The target is a DUF985 domain-containing protein. Its binding site combines strands, loops and a helical stretch, with nonpolar side chains bordered by charged ones. The starting design is a 64-residue minibinder that lays two helices against it. Nothing here was measured: every structure and outcome comes from computer prediction.

Target sequence: MKNINSKYWVKKLDLEPHIEGGYFKRIYQSEETIHLSNLPDYFKNKTNGENLEYRYICTSIYYLLEKGQVSKFHRIKSDETWHFYAGKPLNIYTIQNGELLTYLLGNNLENGESFQITVPKNTWFAAEPLGDYSLVGCTVSPGFEYVDFEMASFEDLKKDLIDLNLMNEDNNNNNNILKFISKVE

Starting binder: SMTPEERKKELEEMLEFIGEMRAEMEKIKKEDGLKSEKSRKKYNNLAIILGFLDRYAEELAAEQ

Computed backbone of the complex, before any changes:
Amino acid sequence: MKNINSKYWVKKLDLEPHIEGGYFKRIYQSEETIHLSNLPDYFKNKTNGENLEYRYICTSIYYLLEKGQVSKFHRIKSDETWHFYAGKPLNIYTIQNGELLTYLLGNNLENGESFQITVPKNTWFAAEPLGDYSLVGCTVSPGFEYVDFEMASFEDLKKDLIDLNLMNEDNNNNNNILKFISKVE
Amino acid sequence: SMTPEERKKELEEMLEFIGEMRAEMEKIKKEDGLKSEKSRKKYNNLAIILGFLDRYAEELAAEQ
């Protein structure tokens, strides 16, 4: 028997290339919406273009990453739950409370993999497959809209690396990163 | 859209920062040979971030 590969899923599920990397398809979008005035105030912050007056209550997608593809560091204003479906396990990296955390999404619980992982709202996160591909589902509530999407810049990551205390131990007196902290004030 | 001058400046700053990250990783490795869980976690976390920064730098350089 031959192994199922990523091209099988791309064709079978009619997945499209994703602008941030990999392949995706929106498979669910609720009929109901919620008005911006009934959401937490941070939804009103202008992030990416003109804001929308409403969000769908829930959206979900299929998402597939092949070896060498990544979901780059980004954030949205909603929680995002990732569900493992097929392939090899996938790392999800988050930057939370001054720490880089690694979560292992997969179906081998003996190996410490979890079937699903929720990334909290307003959290920088990235993902990469650990083998030939990973097929997952991503569910977002309030629903995903590109107006809430932020790709992390170099300055965003540099700032969070300083907050993670990864670069500022014994180099405080001579570390260029500490100079950047004082400038950002 | 950044101008060519702005892209070149950001690329230079990013490459300098990447160099500083590599130096910090080597410093951690020299201090205790990655024997402690704390040093391994820090080293591995820097390696993860470095991998994403290398991708950003490659993309920025390709736009030159």
């Amino acid at each position: 028997m031959k192994n199922i590969n990523s091209k099988y899923w791309v064709k079978k599920l009619d997945l499209e290339p994703h602008i941030e990397g990999g392949y995706f398809k929106r498979i669910y979008q609720s009929e109901e919406t919620i008005h911006l005035s009934n959401l937490p105030d941070y939804f009103k912050n202008k992030t990416n273009g003109e804001n929308l007056e409403y969000r769908y209550i829930c959206t979900s997608i299929y998402y597939l990453l092949e070896k060498g593809q990544v979901s780059k560091f980004h954030r949205i204003k909603s929680d995002e739950t990732w569900h493992f479906y097929a392939g090899k396990p996938l790392n999800i990296y988050t930057i939370q409370n001054g720490e880089l955390l690694t979560y292992l999404l997969g179906n081998n619980l003996e190996n410490g993999e979890s079937f699903q992982i929720t990334v909290p709202k307003n959290t920088w996160f990235a993902a990469e497959p650990l083998g030939d591909y990973s097929l997952v589902g991503c569910t977002v509530s309030p629903g995903f809209e590109y107006v809430d999407f932020e790709m992390a810049s170099f300055e965003d990551l540099k700032k969070d690396l300083i907050d993670l205390n990864l670069m500022n131990e014994d180099n405080n007196n001579n570390n260029n990163i500490l100079k950047f902290i004082s400038k950002v004030e | 859209s950044m101008t060519p001058e702005e892209r070149k400046k950001e690329l230079e700053e990013m490459l300098e920062f990447i160099g500083e990250m590599r130096a910090e990783m080597e410093k951690i490795k020299k201090e205790d040979g990655l024997k402690s869980e704390k040093s391994r976690k820090k080293y591995n976390n820097l390696a993860i971030i470095l991998g994403f920064l290398d991708r950003y730098a490659e993309e920025l350089a390709a736009e030159q």

Each variant is made from, and compared with, the parent, meaning the best design so far. Mutations are always in the binder.

## Variant 1: Positions 10, 52 and 53

What follows from changing glutamate 10 to glutamine, phenylalanine 52 to valine and leucine 53 to tryptophan? Phe52 nestles among target Val70, Lys72, Phe73, Tyr93 and Ala126. Leu53 rests on target Phe154, which Glu10 only grazes.

Prediction: Computed affinity decreases sharply, and the binder cannot be placed reliably. Valine may underfill the pocket while tryptophan crowds its surroundings, but the effects cannot be separated.

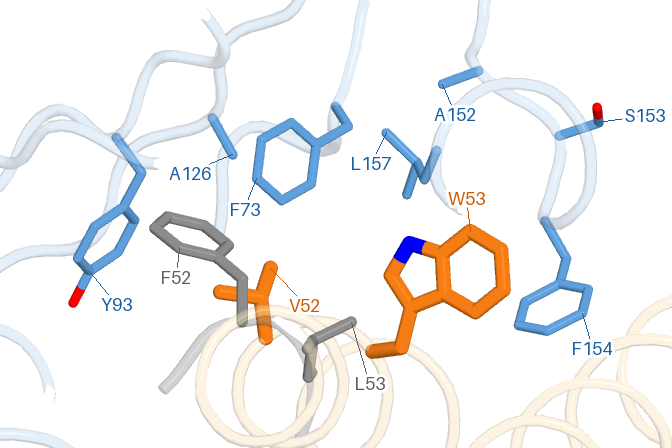
Phenylalanine 52 to valine and leucine 53 to tryptophan near target Phe73, Tyr93 and Phe154, with old side chains gray, new ones orange and target residues blue. These views use one predicted model apiece and draw its polar contacts as dashes; only those that persist from model to model count as bonds in the text.

## Variant 2: Position 48

On the second helix, Ile48 lies against target Tyr93 and Leu100. What does isoleucine 48 to arginine do?

Prediction: The variant is predicted to bind far worse, with no dependable binding mode. Burying a charge against this nonpolar strand surface is probably costly.

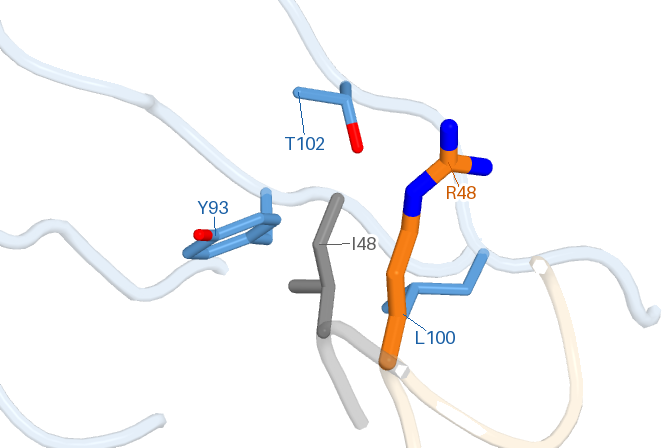
Isoleucine 48 to arginine, with target Tyr93, Leu100 and Thr102.

## Variant 3: Positions 31 and 52

Glu31 sits near a like charge, target Asp170, and Phe52 occupies its pocket. How does glutamate 31 to aspartate fare together with phenylalanine 52 to methionine?

Prediction: The pair is computed to be unfavorable. Asp31 has no lasting contact, and Met52 keeps target Val70 and Phe73 but loses Lys72, Tyr93 and Ala126. A slim chain likely fills this space less well than a ring.

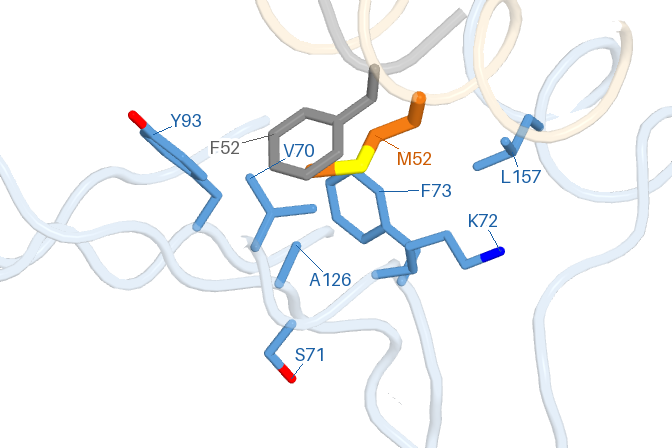
Phenylalanine 52 to methionine, with target Val70, Lys72, Phe73, Tyr93 and Ala126.

## Variant 4: Position 10

Glu10, on the first helix, merely brushes target Phe154. What is the effect of glutamate 10 to tyrosine?

Prediction: Predicted affinity increases. Tyr10 lies against target Phe154, Glu155 and Leu178 and hydrogen-bonds to Glu155. The binder shifts, bringing Met2 to target Ile181 and letting Tyr56 hydrogen-bond to the backbone of target Ala152. Tyrosine plausibly suits this mixed surface by offering both a ring and a hydrogen-bond donor. This variant becomes the parent.

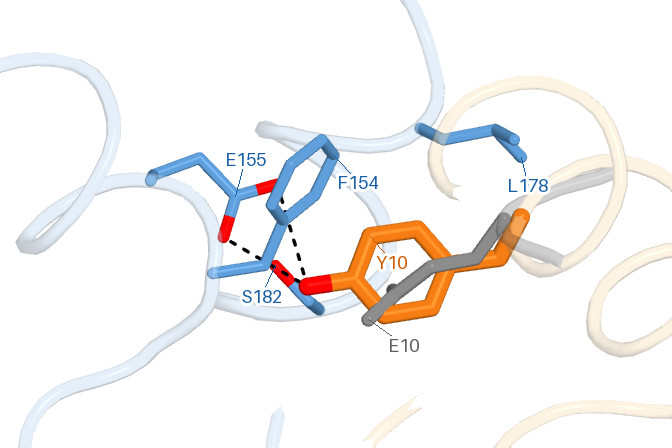
Glutamate 10 to tyrosine, with the old binder overlaid on the new pose, near target Phe154, Glu155 and Leu178.

## Variant 5: Position 21

Met21 reaches from the first helix to target Leu161 and Met167. How does methionine 21 to leucine compare?

Prediction: The modelled effect is strongly unfavorable. Leu21 keeps target Met167 but not Leu161. The binder moves, gaining some contacts elsewhere while Leu46 loses target Met167. Methionine's longer, unbranched chain may be needed to span this patch.

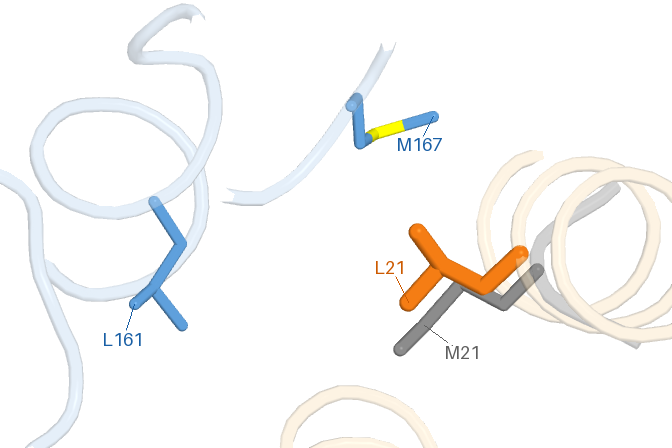
Methionine 21 to leucine, with target Leu161 and Met167.

## Variant 6: Positions 9 and 42

Lys9 has no regular target partner, while Lys42 leans on target Leu166. What happens with lysine 9 to valine and lysine 42 to glutamine?

Prediction: Expected affinity decreases greatly. Val9 stays clear of the target, Gln42 only skims target Asn165 and Leu166, and binder Met2, Tyr10 and Tyr56 lose contacts. Lysine's long hydrocarbon stem may cover Leu166 better, though valine could also destabilize the first helix.

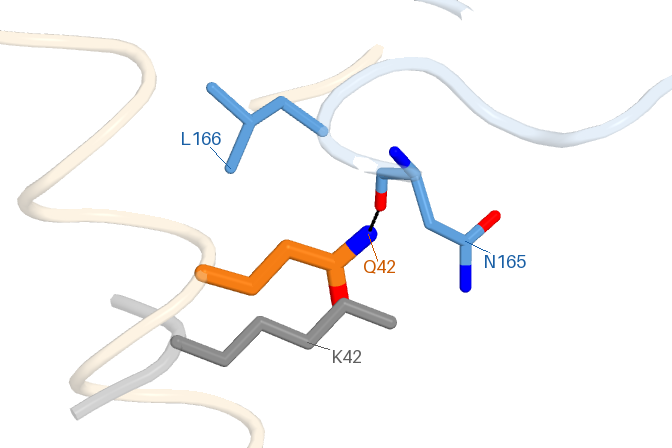
Lysine 42 to glutamine, with target Asn165 and Leu166.

## Variant 7: Position 52

Phe52 sits in the pocket that includes target Val70, Phe73 and Tyr93. What comes of phenylalanine 52 to aspartate alone?

Prediction: The binder is predicted to bind much worse, and its placement becomes uncertain. Aspartate probably leaves a cavity and puts a charge in greasy surroundings, which nearby target Lys72 does not appear to offset.

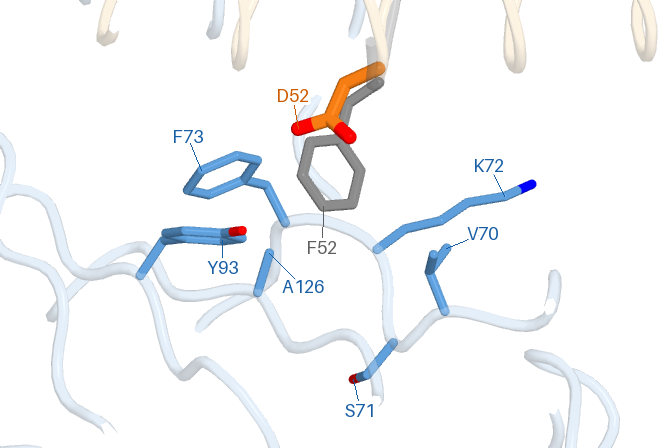
Phenylalanine 52 to aspartate, overlaid on the parent's pose, with target Val70, Lys72, Phe73 and Tyr93.

## Variant 8: Positions 6, 10 and 53

Glu6 touches target Ile181, Tyr10 meets target Phe154, Glu155 and Leu178, and Leu53 contacts target Phe154 and Leu157. What results from glutamate 6 to histidine, tyrosine 10 to leucine and leucine 53 to glutamine?

Prediction: Together they are computed to be highly unfavorable. In a shifted pose, His6 meets target Val184, Leu10 retains only Phe154, and Gln53 hardly reaches its old partners. Losing the hydrogen bond to target Glu155 and making position 53 polar could both contribute.

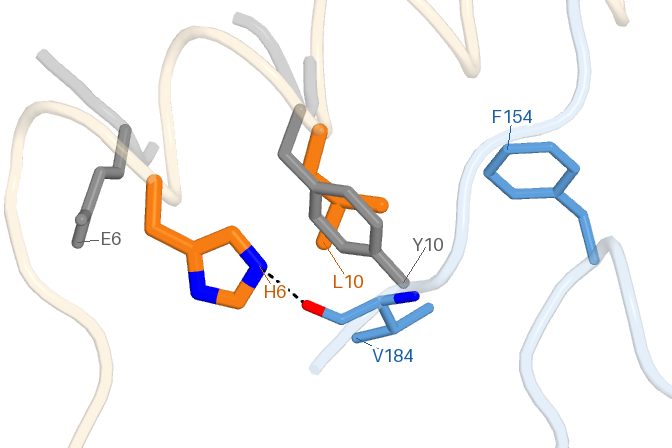
Tyrosine 10 to leucine and glutamate 6 to histidine, with the old binder overlaid on the new pose, near target Phe154 and Val184.

## Variant 9: Position 41

Lys41 forms a salt bridge with target Glu99 in the starting design but only brushes it in the parent. What does lysine 41 to arginine change?

Prediction: Modelled affinity decreases. Arg41 finds no stable partner, and binder Met2 and Tyr10 lose target Ile181 and Leu178, respectively. The charge is unchanged, and the local contacts offer little explanation.

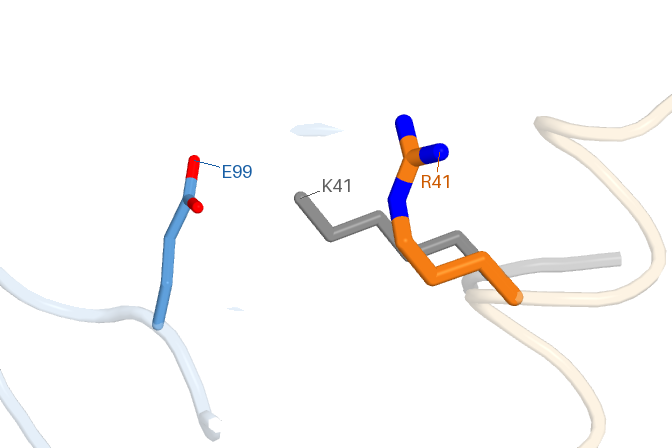
Lysine 41 to arginine, with target Glu99.

## Variant 10: Positions 20 and 45

Glu20 grazes target Met167, and Asn45 rests against target Leu100 and Leu166. How do glutamate 20 to glutamine and asparagine 45 to serine fare?

Prediction: This variant is predicted to bind better. Gln20 meets target Asn171, while Ser45 keeps only Leu166. Removing a charge near an acidic part of the target may help, as may a smaller polar group beside the leucines, but neither is tested alone. Both mutations are carried forward.

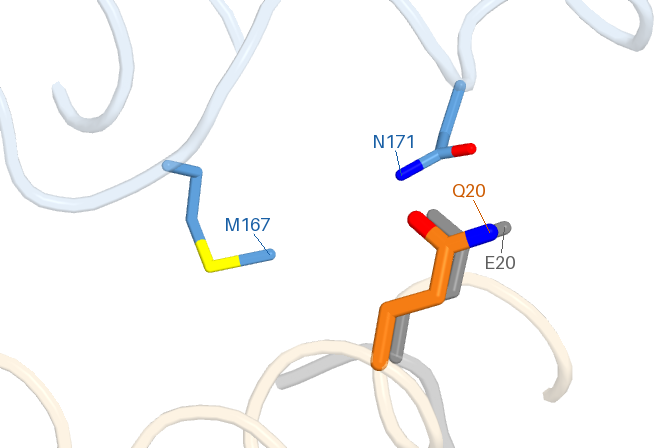
Glutamate 20 to glutamine, with target Met167 and Asn171.

## Variant 11: Position 18

Ile18, on the first helix, makes no consistent target contact. What is the effect of isoleucine 18 to leucine?

Prediction: Computed affinity is essentially unchanged, and the parent stays. Leu18 reaches target Phe154 while binder Tyr10 loses it, so one contact may simply replace another.

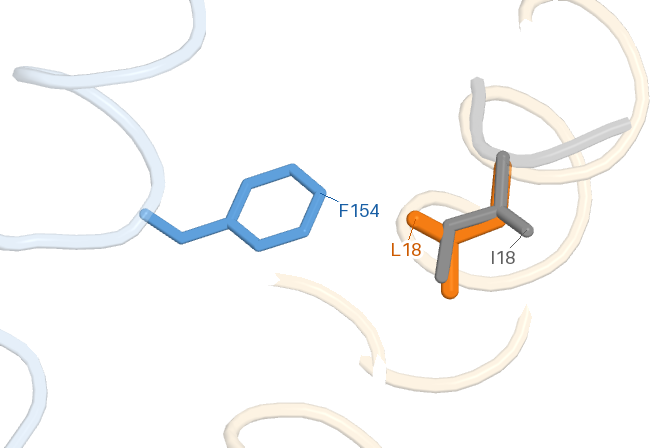
Isoleucine 18 to leucine, with target Phe154.

## Variant 12: Positions 31, 38 and 56

Glu31 and Lys38 have no lasting target contacts in the parent. Tyr56 lies along target Ala152, Ser153 and Phe154, hydrogen-bonding to the Ala152 backbone. What follows from glutamate 31 to alanine, lysine 38 to glutamate and tyrosine 56 to methionine?

Prediction: The combination is computed to be favorable. Ala31 and Glu38 remain uninvolved, and Met56 keeps target Ser153 and Phe154 without the hydrogen bond. The contacts do not explain the gain, which might reflect methionine's flexibility or changes within the binder. All three mutations enter the new parent.

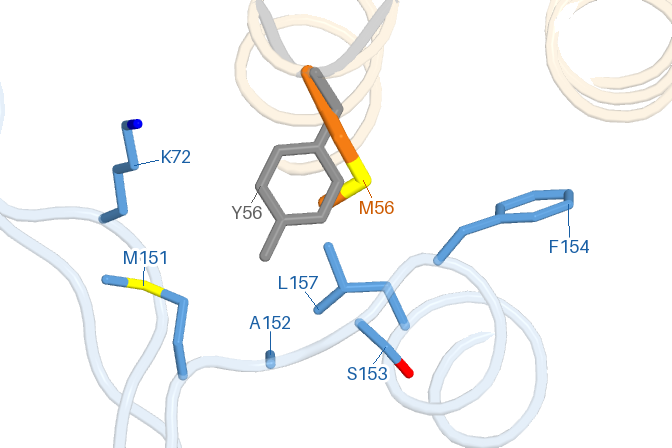
Tyrosine 56 to methionine, with target Ala152, Ser153 and Phe154.

## Variant 13: Position 59

Glu59, late in the second helix, forms a salt bridge with target Lys72. What does glutamate 59 to alanine do?

Prediction: Predicted affinity holds about level, and the parent is retained. Ala59 loses the bridge, which may be worth little because water competes for charges at an interface's edge.

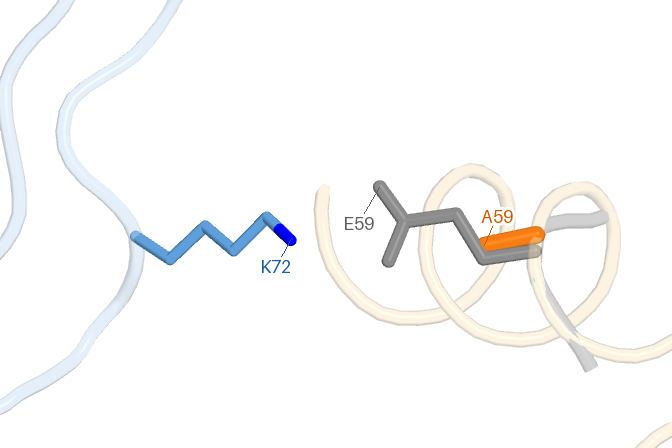
Glutamate 59 to alanine, with target Lys72.

## Variant 14: Position 6

In the current parent, Glu6 has no regular target partner. How does glutamate 6 to asparagine compare?

Prediction: The mutation is computed to be roughly neutral and is not kept. Asn6 skims target Ile181 and Val184, probably too lightly to matter.

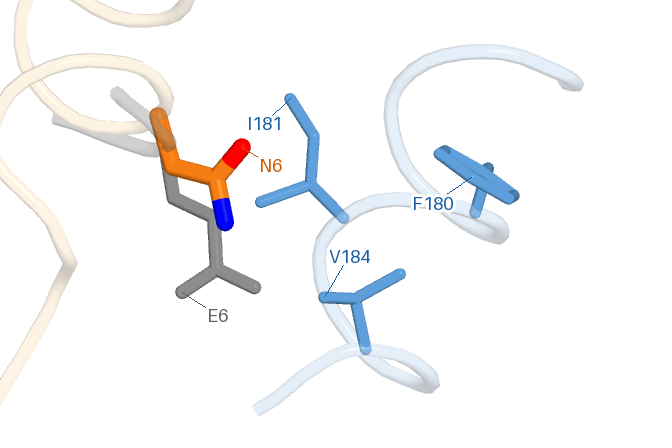
Glutamate 6 to asparagine, with target Ile181 and Val184.

## Variant 15: Positions 17, 49 and 59

Phe17 lies across target Phe154, Lys158, Leu161 and Met167. Ile49 contacts target Leu100 and Leu161, and Glu59 pairs with target Lys72. What happens with phenylalanine 17 to serine, isoleucine 49 to methionine and glutamate 59 to glutamine?

Prediction: Expected affinity decreases steeply. Ser17 loses target Leu161 and Met167, Met49 adds Phe73 and Leu157, and Gln59 trades Lys72 for Gly68. The binder shifts, breaking Tyr10's hydrogen bond to target Glu155. Because variant 13 tolerates losing the salt bridge, the missing ring is a likelier cause, though Met49 may contribute.

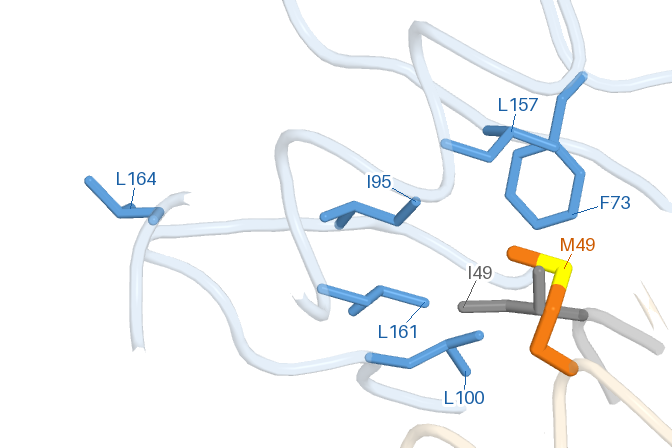
Isoleucine 49 to methionine, with target Phe73, Leu100, Leu157 and Leu161.

## Variant 16: Position 56

Met56 rests against target Ser153 and Phe154. What comes of methionine 56 to phenylalanine?

Prediction: The variant is predicted to bind far worse. Phe56 touches the same residues, so contacts alone give no explanation. A rigid ring may fit awkwardly here without the hydroxyl that anchored tyrosine in earlier parents.

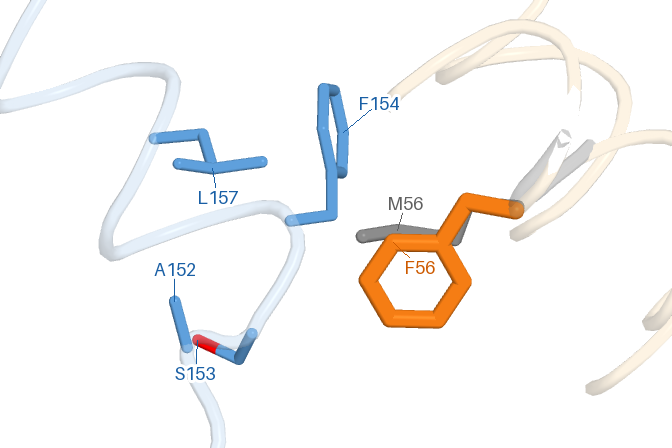
Methionine 56 to phenylalanine, with target Ala152, Ser153 and Phe154.

## Variant 17: Positions 52 and 55

Beside Phe52 in its pocket, Arg55 lies on target Val70 and hydrogen-bonds to the backbone of target Gly68. How do phenylalanine 52 to tryptophan and arginine 55 to valine fare?

Prediction: A large decrease in affinity is computed. Trp52 gains target Ser71 but loses Tyr93, and Val55 falls out of contact. The bigger ring may sit poorly, the lost hydrogen bond may matter, or both.

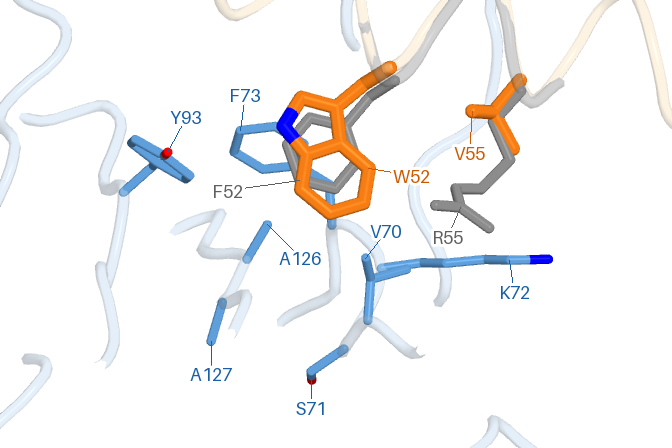
Phenylalanine 52 to tryptophan and arginine 55 to valine, with target Val70, Ser71, Phe73 and Tyr93.

## Variant 18: Positions 16 and 17

Glu16 has no lasting target contact, while Phe17 spans target Phe154, Lys158, Leu161 and Met167. What results from glutamate 16 to glutamine and phenylalanine 17 to methionine?

Prediction: Modelled affinity decreases. Gln16 stays uninvolved, and Met17, like serine before it, loses target Leu161 and Met167. This suggests that the patch needs a broad ring to cover it.

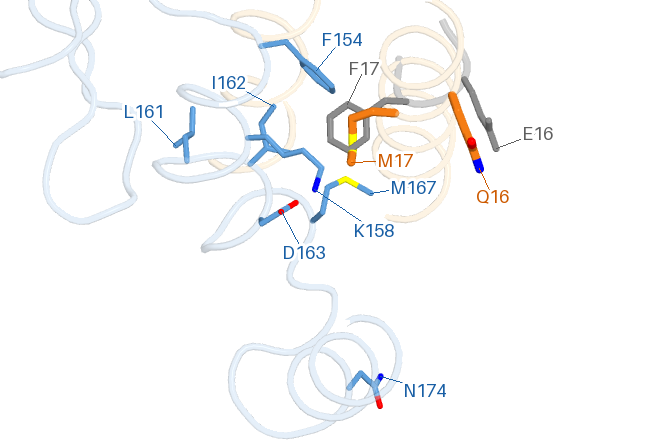
Phenylalanine 17 to methionine and glutamate 16 to glutamine, with target Phe154, Lys158, Leu161 and Met167.

## What this target wants

The best design is variant 12, which carries Tyr10, Gln20, Ala31, Glu38, Ser45 and Met56. It is predicted to bind far better than the start, with a confidently modelled interface.

Final binder: SMTPEERKKYLEEMLEFIGQMRAEMEKIKKADGLKSEESRKKYNSLAIILGFLDRMAEELAAEQ

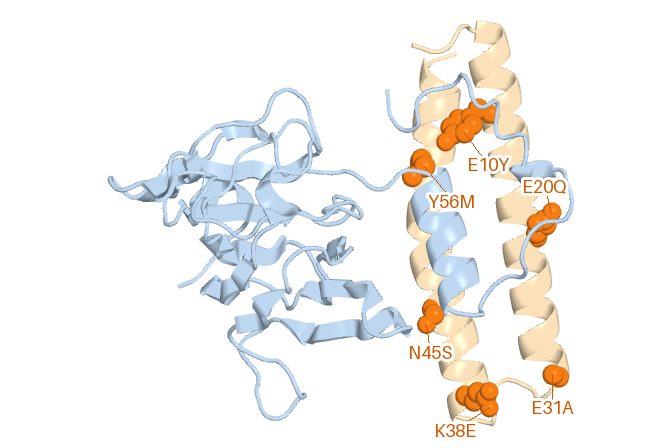
The final complex, with the target pale blue, the binder pale orange and side chains that differ from the start as orange spheres.

The predictions favor a nonpolar core drawn from both binder helices. On the second, they favor phenylalanine at 52 in the pocket around target Phe73 and Tyr93, a hydrophobic residue at 48 against target Tyr93 and Leu100, and methionine over phenylalanine at 56. On the first, they favor phenylalanine at 17 and methionine at 21 over target Leu161 and Met167, with tyrosine at 10 hydrogen-bonding to target Glu155.

Keeping Lys42, Ile49, Leu53 and Arg55 looks prudent, although they change only alongside other mutations, as does Phe17. Lysine is preferred to arginine at 41, while positions 6, 18 and 59 show some tolerance. The predictions argue against a charge at 48 or 52, against shortening side chains that span the nonpolar patches, and against assuming that a similar or larger hydrophobic residue will fit equally well.